# Tuning a nanobody against a bacterial acetyltransferase

The starting design was a 113-residue nanobody set against a bacterial [ribosomal protein bS18]-alanine N-acetyltransferase. All structures and binding effects here, however plausible, were computed and not measured.

Target: MEAGDIDEVLEIERESFPKPWTRPMFEGELKNPVAFSYTLTLRPREGVVEIGGYCVLWVVHGEGHILNIAVNPKYRGKGVATRLLSLMLALMKRNMVYEVFLEVRVSNEVARGLYRKFGFRESFVRKNYYGDEDAIVMVLDL

Starting nanobody: QVQLQESGGGLVQPGGSLRLSCAASGTDDDDFPTGWYRQAPGKERELVASILLSGRTVYAESVEGRFTISRDNVKNTLYLQMNSLKPEDTAMYYCRDYPKHSWGQGTQVTVSS

The two are predicted to dock like this:
Amino acid sequence: MEAGDIDEVLEIERESFPKPWTRPMFEGELKNPVAFSYTLTLRPREGVVEIGGYCVLWVVHGEGHILNIAVNPKYRGKGVATRLLSLMLALMKRNMVYEVFLEVRVSNEVARGLYRKFGFRESFVRKNYYGDEDAIVMVLDL
Amino acid sequence: QVQLQESGGGLVQPGGSLRLSCAASGTDDDDFPTGWYRQAPGKERELVASILLSGRTVYAESVEGRFTISRDNVKNTLYLQMNSLKPEDTAMYYCRDYPKHSWGQGTQVTVSS
């Protein structure tokens, strides 16, 4: 992810989450030494490049944390989330990560189901994490 | 949105000690991972110390044995105890609440005779 991608990322972010990340939050992670920010780009036709999805993750001394993952609504149902998760986990393995964490809204059954298919297990609850809802912390051992 | 305020920086002689504080507001979760980072003039920002989600503490090699990170979950405050300070520890120090903040202004630590 480059600074020039953030406008397109913010459009997807606003359509994907009840409390979307802001521009300063994405820019802040671009400057974060433990953060990795990726876009998955797609070429639907010649001369056209679009963001199919994006992610932000942290790697800190053997622990990985998936902070944000979203799919462009235009490309839902095409395996983009699965590709992003696979790429993030491969990166984390290369960086000697042995545990991966994420938070997900208790109400987000679709995302929780996807993470379980990757082998994430539900571990504990962070009360009021989102301000309007609890988070379930999910863990994957690598 | 969580708001973070760094404090406790200052001017200190080599071999001296400082204790940095980071007050977090807008969170009531005792298990939030937090970390301390620093940036020296002309250098990239680096991780100094972190409390991981597992509860483990980790340190940059350059500060291990000299610095201690801790968190008071009742006060929702992160601390960095810095002992045996060296001129190379001179930097702007930042805390960061995982996962969703812009960088704050930080607190300056200057180690000079």

With residues numbered sequentially along each chain, the binder's CDR2 loop lay on the target's strands around V60, E63 and F101. CDR3 reached target E29, W58 and L67, CDR1 touched target R126, and the framework rested on target N32, P33 and V34.

Step 1. The first substitutions were L to M at position 53 and D to F at position 97. L53 had packed against target H65 and F101 and hydrogen-bonded to E63 through its backbone, while D97 grazed target W58. The variant was predicted to engage the target more strongly than the starting design, and it became the baseline. Both new residues kept the old contacts, and binder F32 gained a backbone hydrogen bond to target R126. These small differences did not clearly explain the gain.

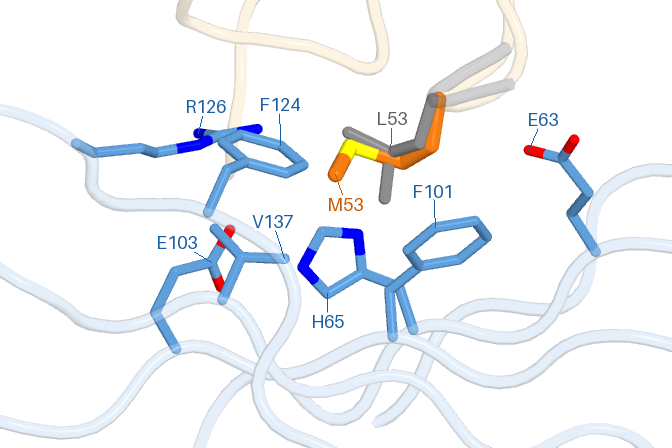
L to M at position 53 near target E63, H65 and F101, with the old side chain gray, the new one orange and target residues blue. In every panel, a dashed line is a polar contact in that particular model; a bond that most other predictions lack is treated as absent in the text.

Step 2. Next came S to Y at position 54 and Y to D at position 98. S54 had hydrogen-bonded to target E63, and binder Y98 to target H65 and E103, also lying against L67 and Y129. Once both were in the sequence, predicted affinity was higher, and both were carried forward. Y54 settled on target E99 and F101, while D98 only brushed W58. The new ring packing, and added contacts from binder M53 and W103, may have outweighed the lost hydrogen bonds.

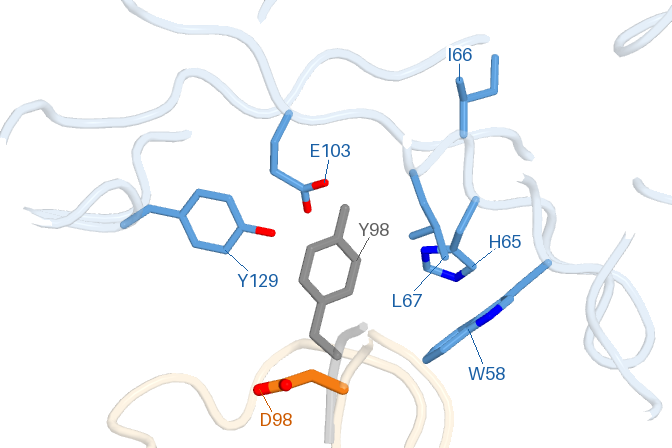
Y to D at position 98, with target W58, H65, L67, E103 and Y129.

Step 3. This step paired D to Q at position 29 with K to I at position 100. D29 had formed a salt bridge with target R126, and K100 had skimmed target M25 and Y129. The result was likely a far poorer binder than the baseline, with no reliable pose. Neutral glutamine cannot form that salt bridge, one possible cause.

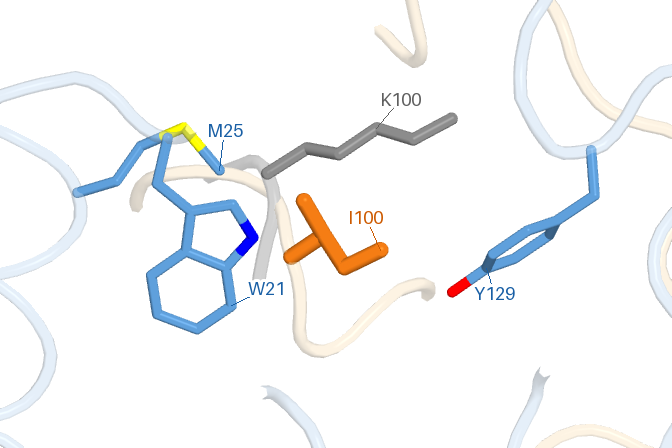
K to I at position 100, with target W21, M25 and Y129.

Step 4. The substitutions were F to V at position 32 and L to F at position 52. F32 had rested on target W58, E103 and Y129, and L52 on target V60 and E63. With this pair, modelled binding weakened sharply, and no convincing pose emerged. Valine may have been too small for its site, or phenylalanine too bulky.

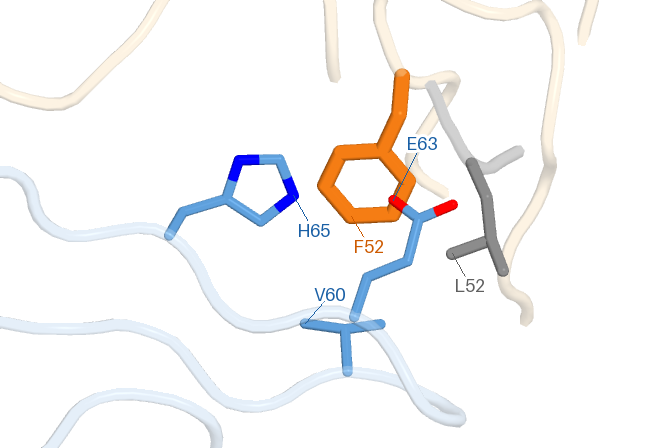
L to F at position 52, with target V60, E63 and H65.

Step 5. S to Y at position 50 came with R to Q at position 96. S50 had just reached target V60, and R96 had made a salt bridge with target E29. Applied to the baseline, they yielded a looser predicted binder. Y50 lay against target V60 and Q96 against W58, but the salt bridge and several framework contacts were gone. The added packing apparently did not cover those losses.

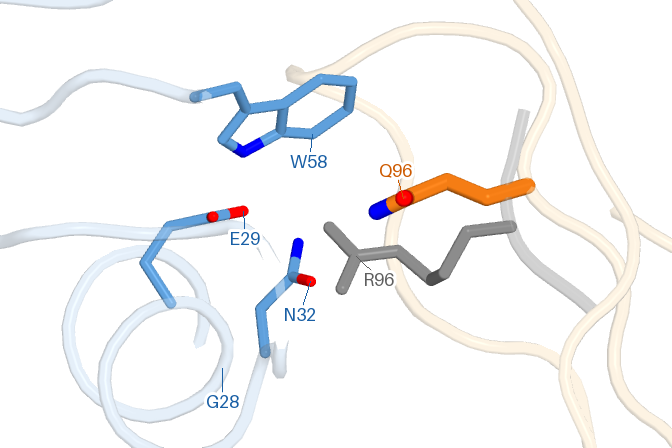
R to Q at position 96, with target G28, E29, N32 and W58.

Step 6. This step made L to I at position 52 and Y to H at position 59. L52 had sat on target V60 and E63, with Y59 at the fringe of target H61. The computed outcome, relative to the baseline, was a large loss. Neither new residue held a steady contact, and binder R45, R56 and P99 lost contacts too. Isoleucine branches closer to the backbone than leucine and may have fitted badly, though H59 could have contributed.

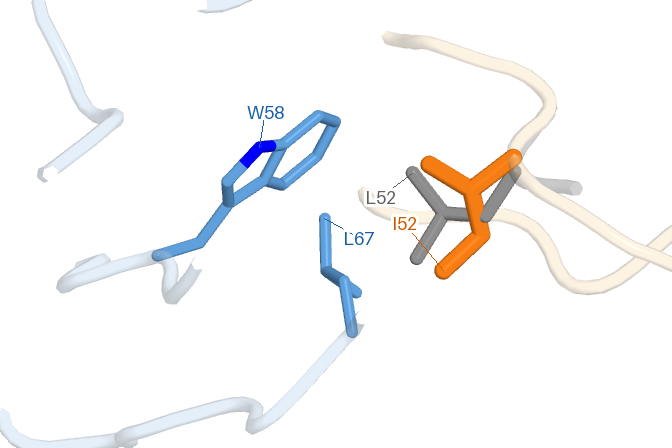
L to I at position 52, with the old binder laid onto the new pose and target W58 and L67 drawn.

Step 7. Here the pair was S to I at position 50 and P to Y at position 99. S50 had hardly met target V60, whereas P99 packed against target W21, W58 and L67. The variant was predicted to engage the target about as strongly as the baseline, which stayed in place. I50 leaned on target V60, and Y99 touched target W21, M25 and L67 and hydrogen-bonded to Y129. There seemed to be room for larger residues, but little reward.

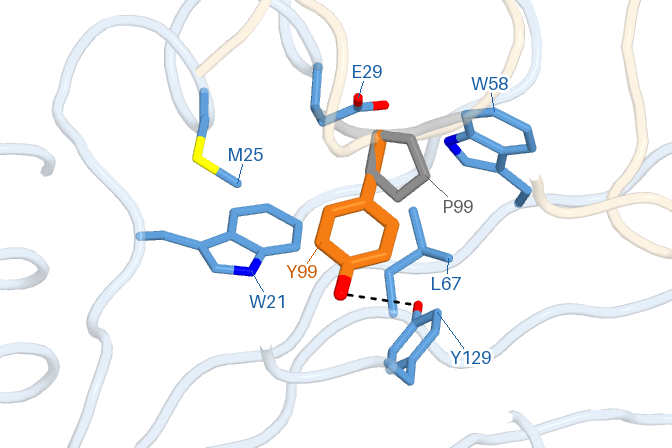
P to Y at position 99, with target W21, M25, W58, L67 and Y129.

Step 8. P to Y at position 99 returned, now with V to N at position 58. Binder V58 had packed against target H61, and P99 against target W21, W58 and L67. Once these were in, predicted affinity was much lower, and the pose was uncertain. Because Y99 had been tolerated in step 7, suspicion fell on the polar asparagine replacing a hydrophobic contact.

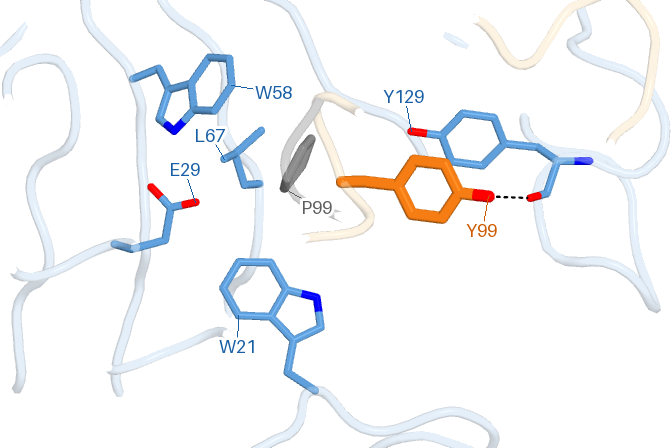
P to Y at position 99, with target W21, E29, W58, L67 and Y129.

Step 9. Next were F to H at position 32 and D to E at position 98. F32 had lain on target W58, E103 and Y129, and D98 had grazed W58. This binder was likely on par with the baseline and was not kept. H32 hydrogen-bonded to target E103 and R126 while still touching Y129, and the longer E98 made a salt bridge with R126. Polar contacts must displace water, which may explain why they added so little.

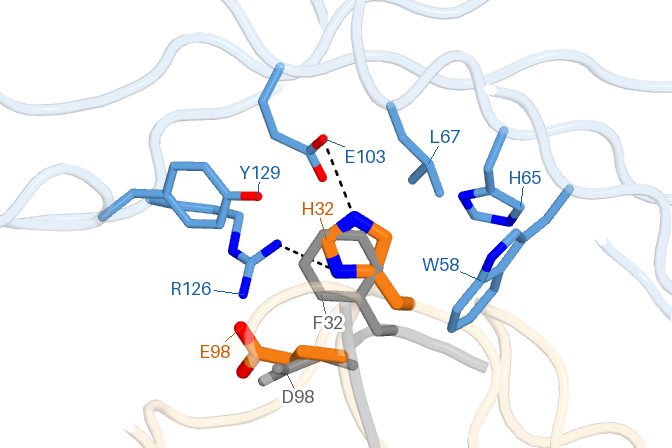
F to H at position 32 and D to E at position 98, with target E103, R126 and Y129.

Step 10. R to L at position 56 accompanied R to E at position 96. R56 had hydrogen-bonded to target Y98, and R96 had paired with target E29. With both substitutions, predicted binding weakened greatly, leaving no dependable pose. Leucine's side chain cannot hydrogen-bond, and E96 would probably repel target E29, so either could have been responsible.

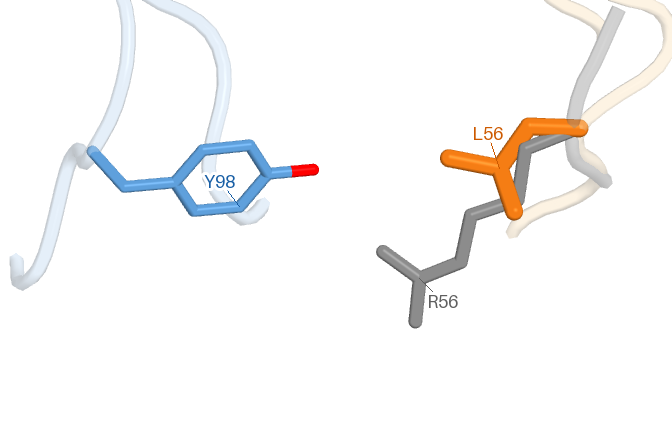
R to L at position 56 beside target Y98, with the variant laid onto the earlier design's pose.

Step 11. This step combined L to P at position 52 with P to E at position 99. L52 had covered target V60 and E63, and P99 had touched target W21, W58 and L67. Together they yielded a far looser binder in the model, with no trustworthy pose. Proline may have distorted CDR2, while glutamate probably suited the hydrophobic patch poorly.

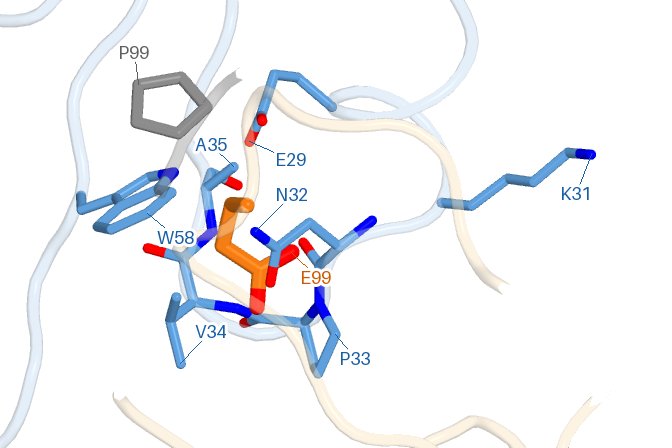
P to E at position 99 near target E29, N32 and W58, with the variant laid onto the earlier design's pose.

Step 12. The substitutions were M to K at position 53 and R to H at position 96. M53 had nestled against target E63, H65, F101 and F124, and R96 had bridged to target E29. The predicted outcome against the baseline was a heavy loss, and the binder could not be placed with confidence. Lysine would bring charge into an aromatic patch, and histidine, usually neutral, would be a weak partner for target E29.

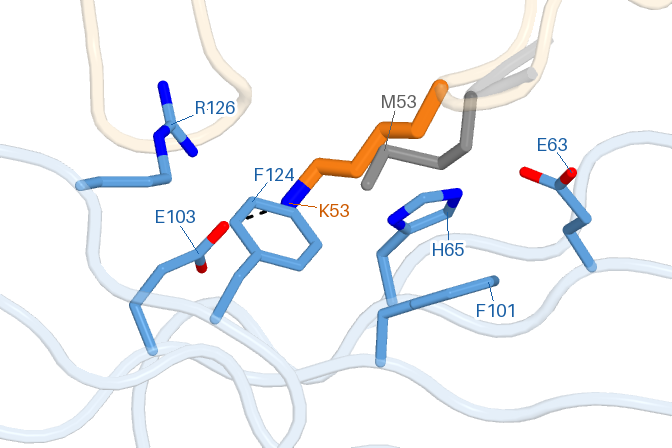
M to K at position 53, with target E63, H65, F101 and F124.

Step 13. F to Y at position 32 was tried with D to N at position 98. F32 had contacted target W58, E103 and Y129, and D98 had lightly touched W58. The variant was expected to engage the target about as strongly as the baseline, which was retained. Y32 only skimmed target H65, and N98 still grazed W58. Neither the F32 packing nor the D98 charge appeared essential.

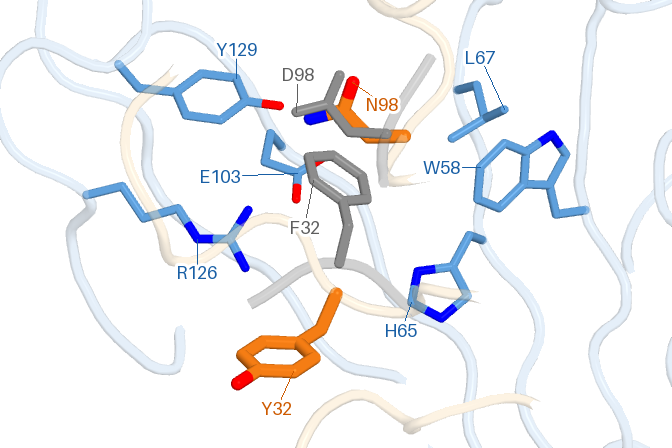
F to Y at position 32 and D to N at position 98, with target W58, H65, E103 and Y129.

Step 14. This step paired S to T at position 50 with R to M at position 96. S50 had sat at the edge of target V60, and R96 had held its salt bridge to target E29. Once both were present, computed affinity was much lower. T50 packed against target V60 and M96 against W58, while binder R56 and W103 lost contacts. Since position 50 had accepted isoleucine in step 7, the missing charge at 96 was the likelier cause.

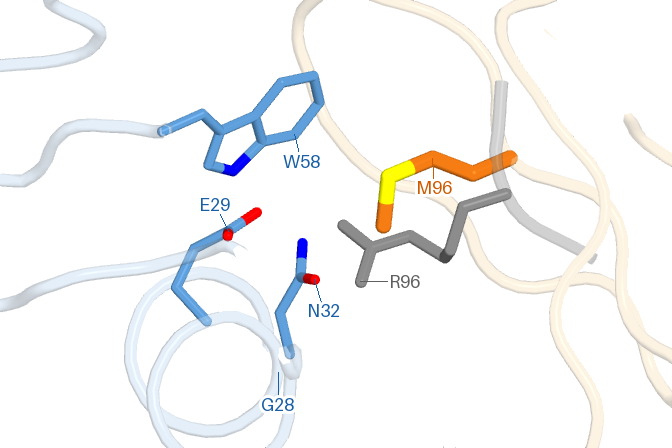
R to M at position 96, with target G28, E29, N32 and W58.

Step 15. Here the substitutions were P to R at position 33 and R to K at position 96. Binder P33 had rested on target H65, and R96 had paired with target E29. The variant was likely a better binder than the baseline and replaced it. R33 lay along target W58, H65 and L67, hydrogen-bonded to H65 and formed a salt bridge with E103, although it came close to the like-charged R126. K96 kept the bridge to target E29 and added packing on W58. Gaining one charge pair while preserving the other plausibly helped, but neither substitution was tested alone.

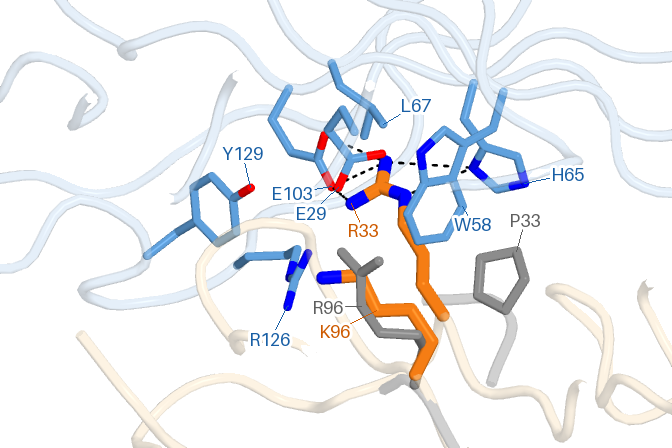
P to R at position 33 and R to K at position 96, with target E29, W58, H65, L67, E103 and R126.

That design was the best overall, with a confidently modelled interface and far better predicted binding than the start. It carried R33, M53, Y54, K96, F97 and D98, from steps 1, 2 and 15.

Final nanobody: QVQLQESGGGLVQPGGSLRLSCAASGTDDDDFRTGWYRQAPGKERELVASILMYGRTVYAESVEGRFTISRDNVKNTLYLQMNSLKPEDTAMYYCKFDPKHSWGQGTQVTVSS

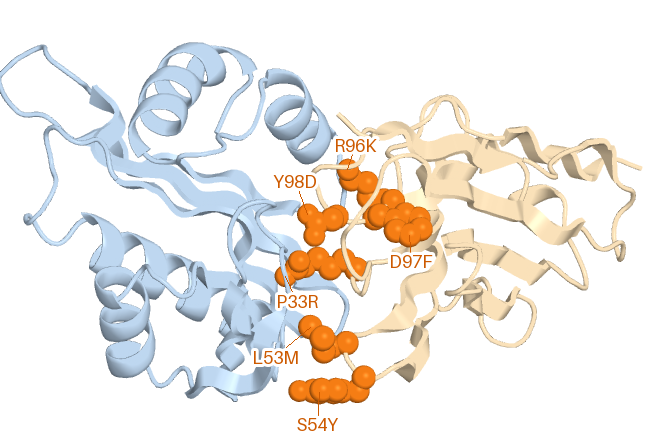
The final complex, with the target pale blue, the binder pale orange and side chains that differ from the start as orange spheres.

Because the substitutions came in pairs, the lessons were inferences. The predictions favored a positive side chain at binder position 96, facing target E29, and an arginine at 33 reaching target E103. In CDR2, they favored leucine at 52 over target V60 and E63, methionine at 53 and tyrosine at 54 against target F101, and valine at 58 on target H61. Binder R56 hydrogen-bonded to target Y98, P99 covered target W21, W58 and L67, and framework residues Y37, R45, L47 and W103 supported the target's stretch from G28 to V34.

Binder positions 32, 50 and 98 tolerated some variety. The predictions argued against removing or reversing the charge at 96 and against replacing L52. More tentatively, they discouraged losing D29 or R56, or putting polar or charged side chains in place of M53, V58 or P99.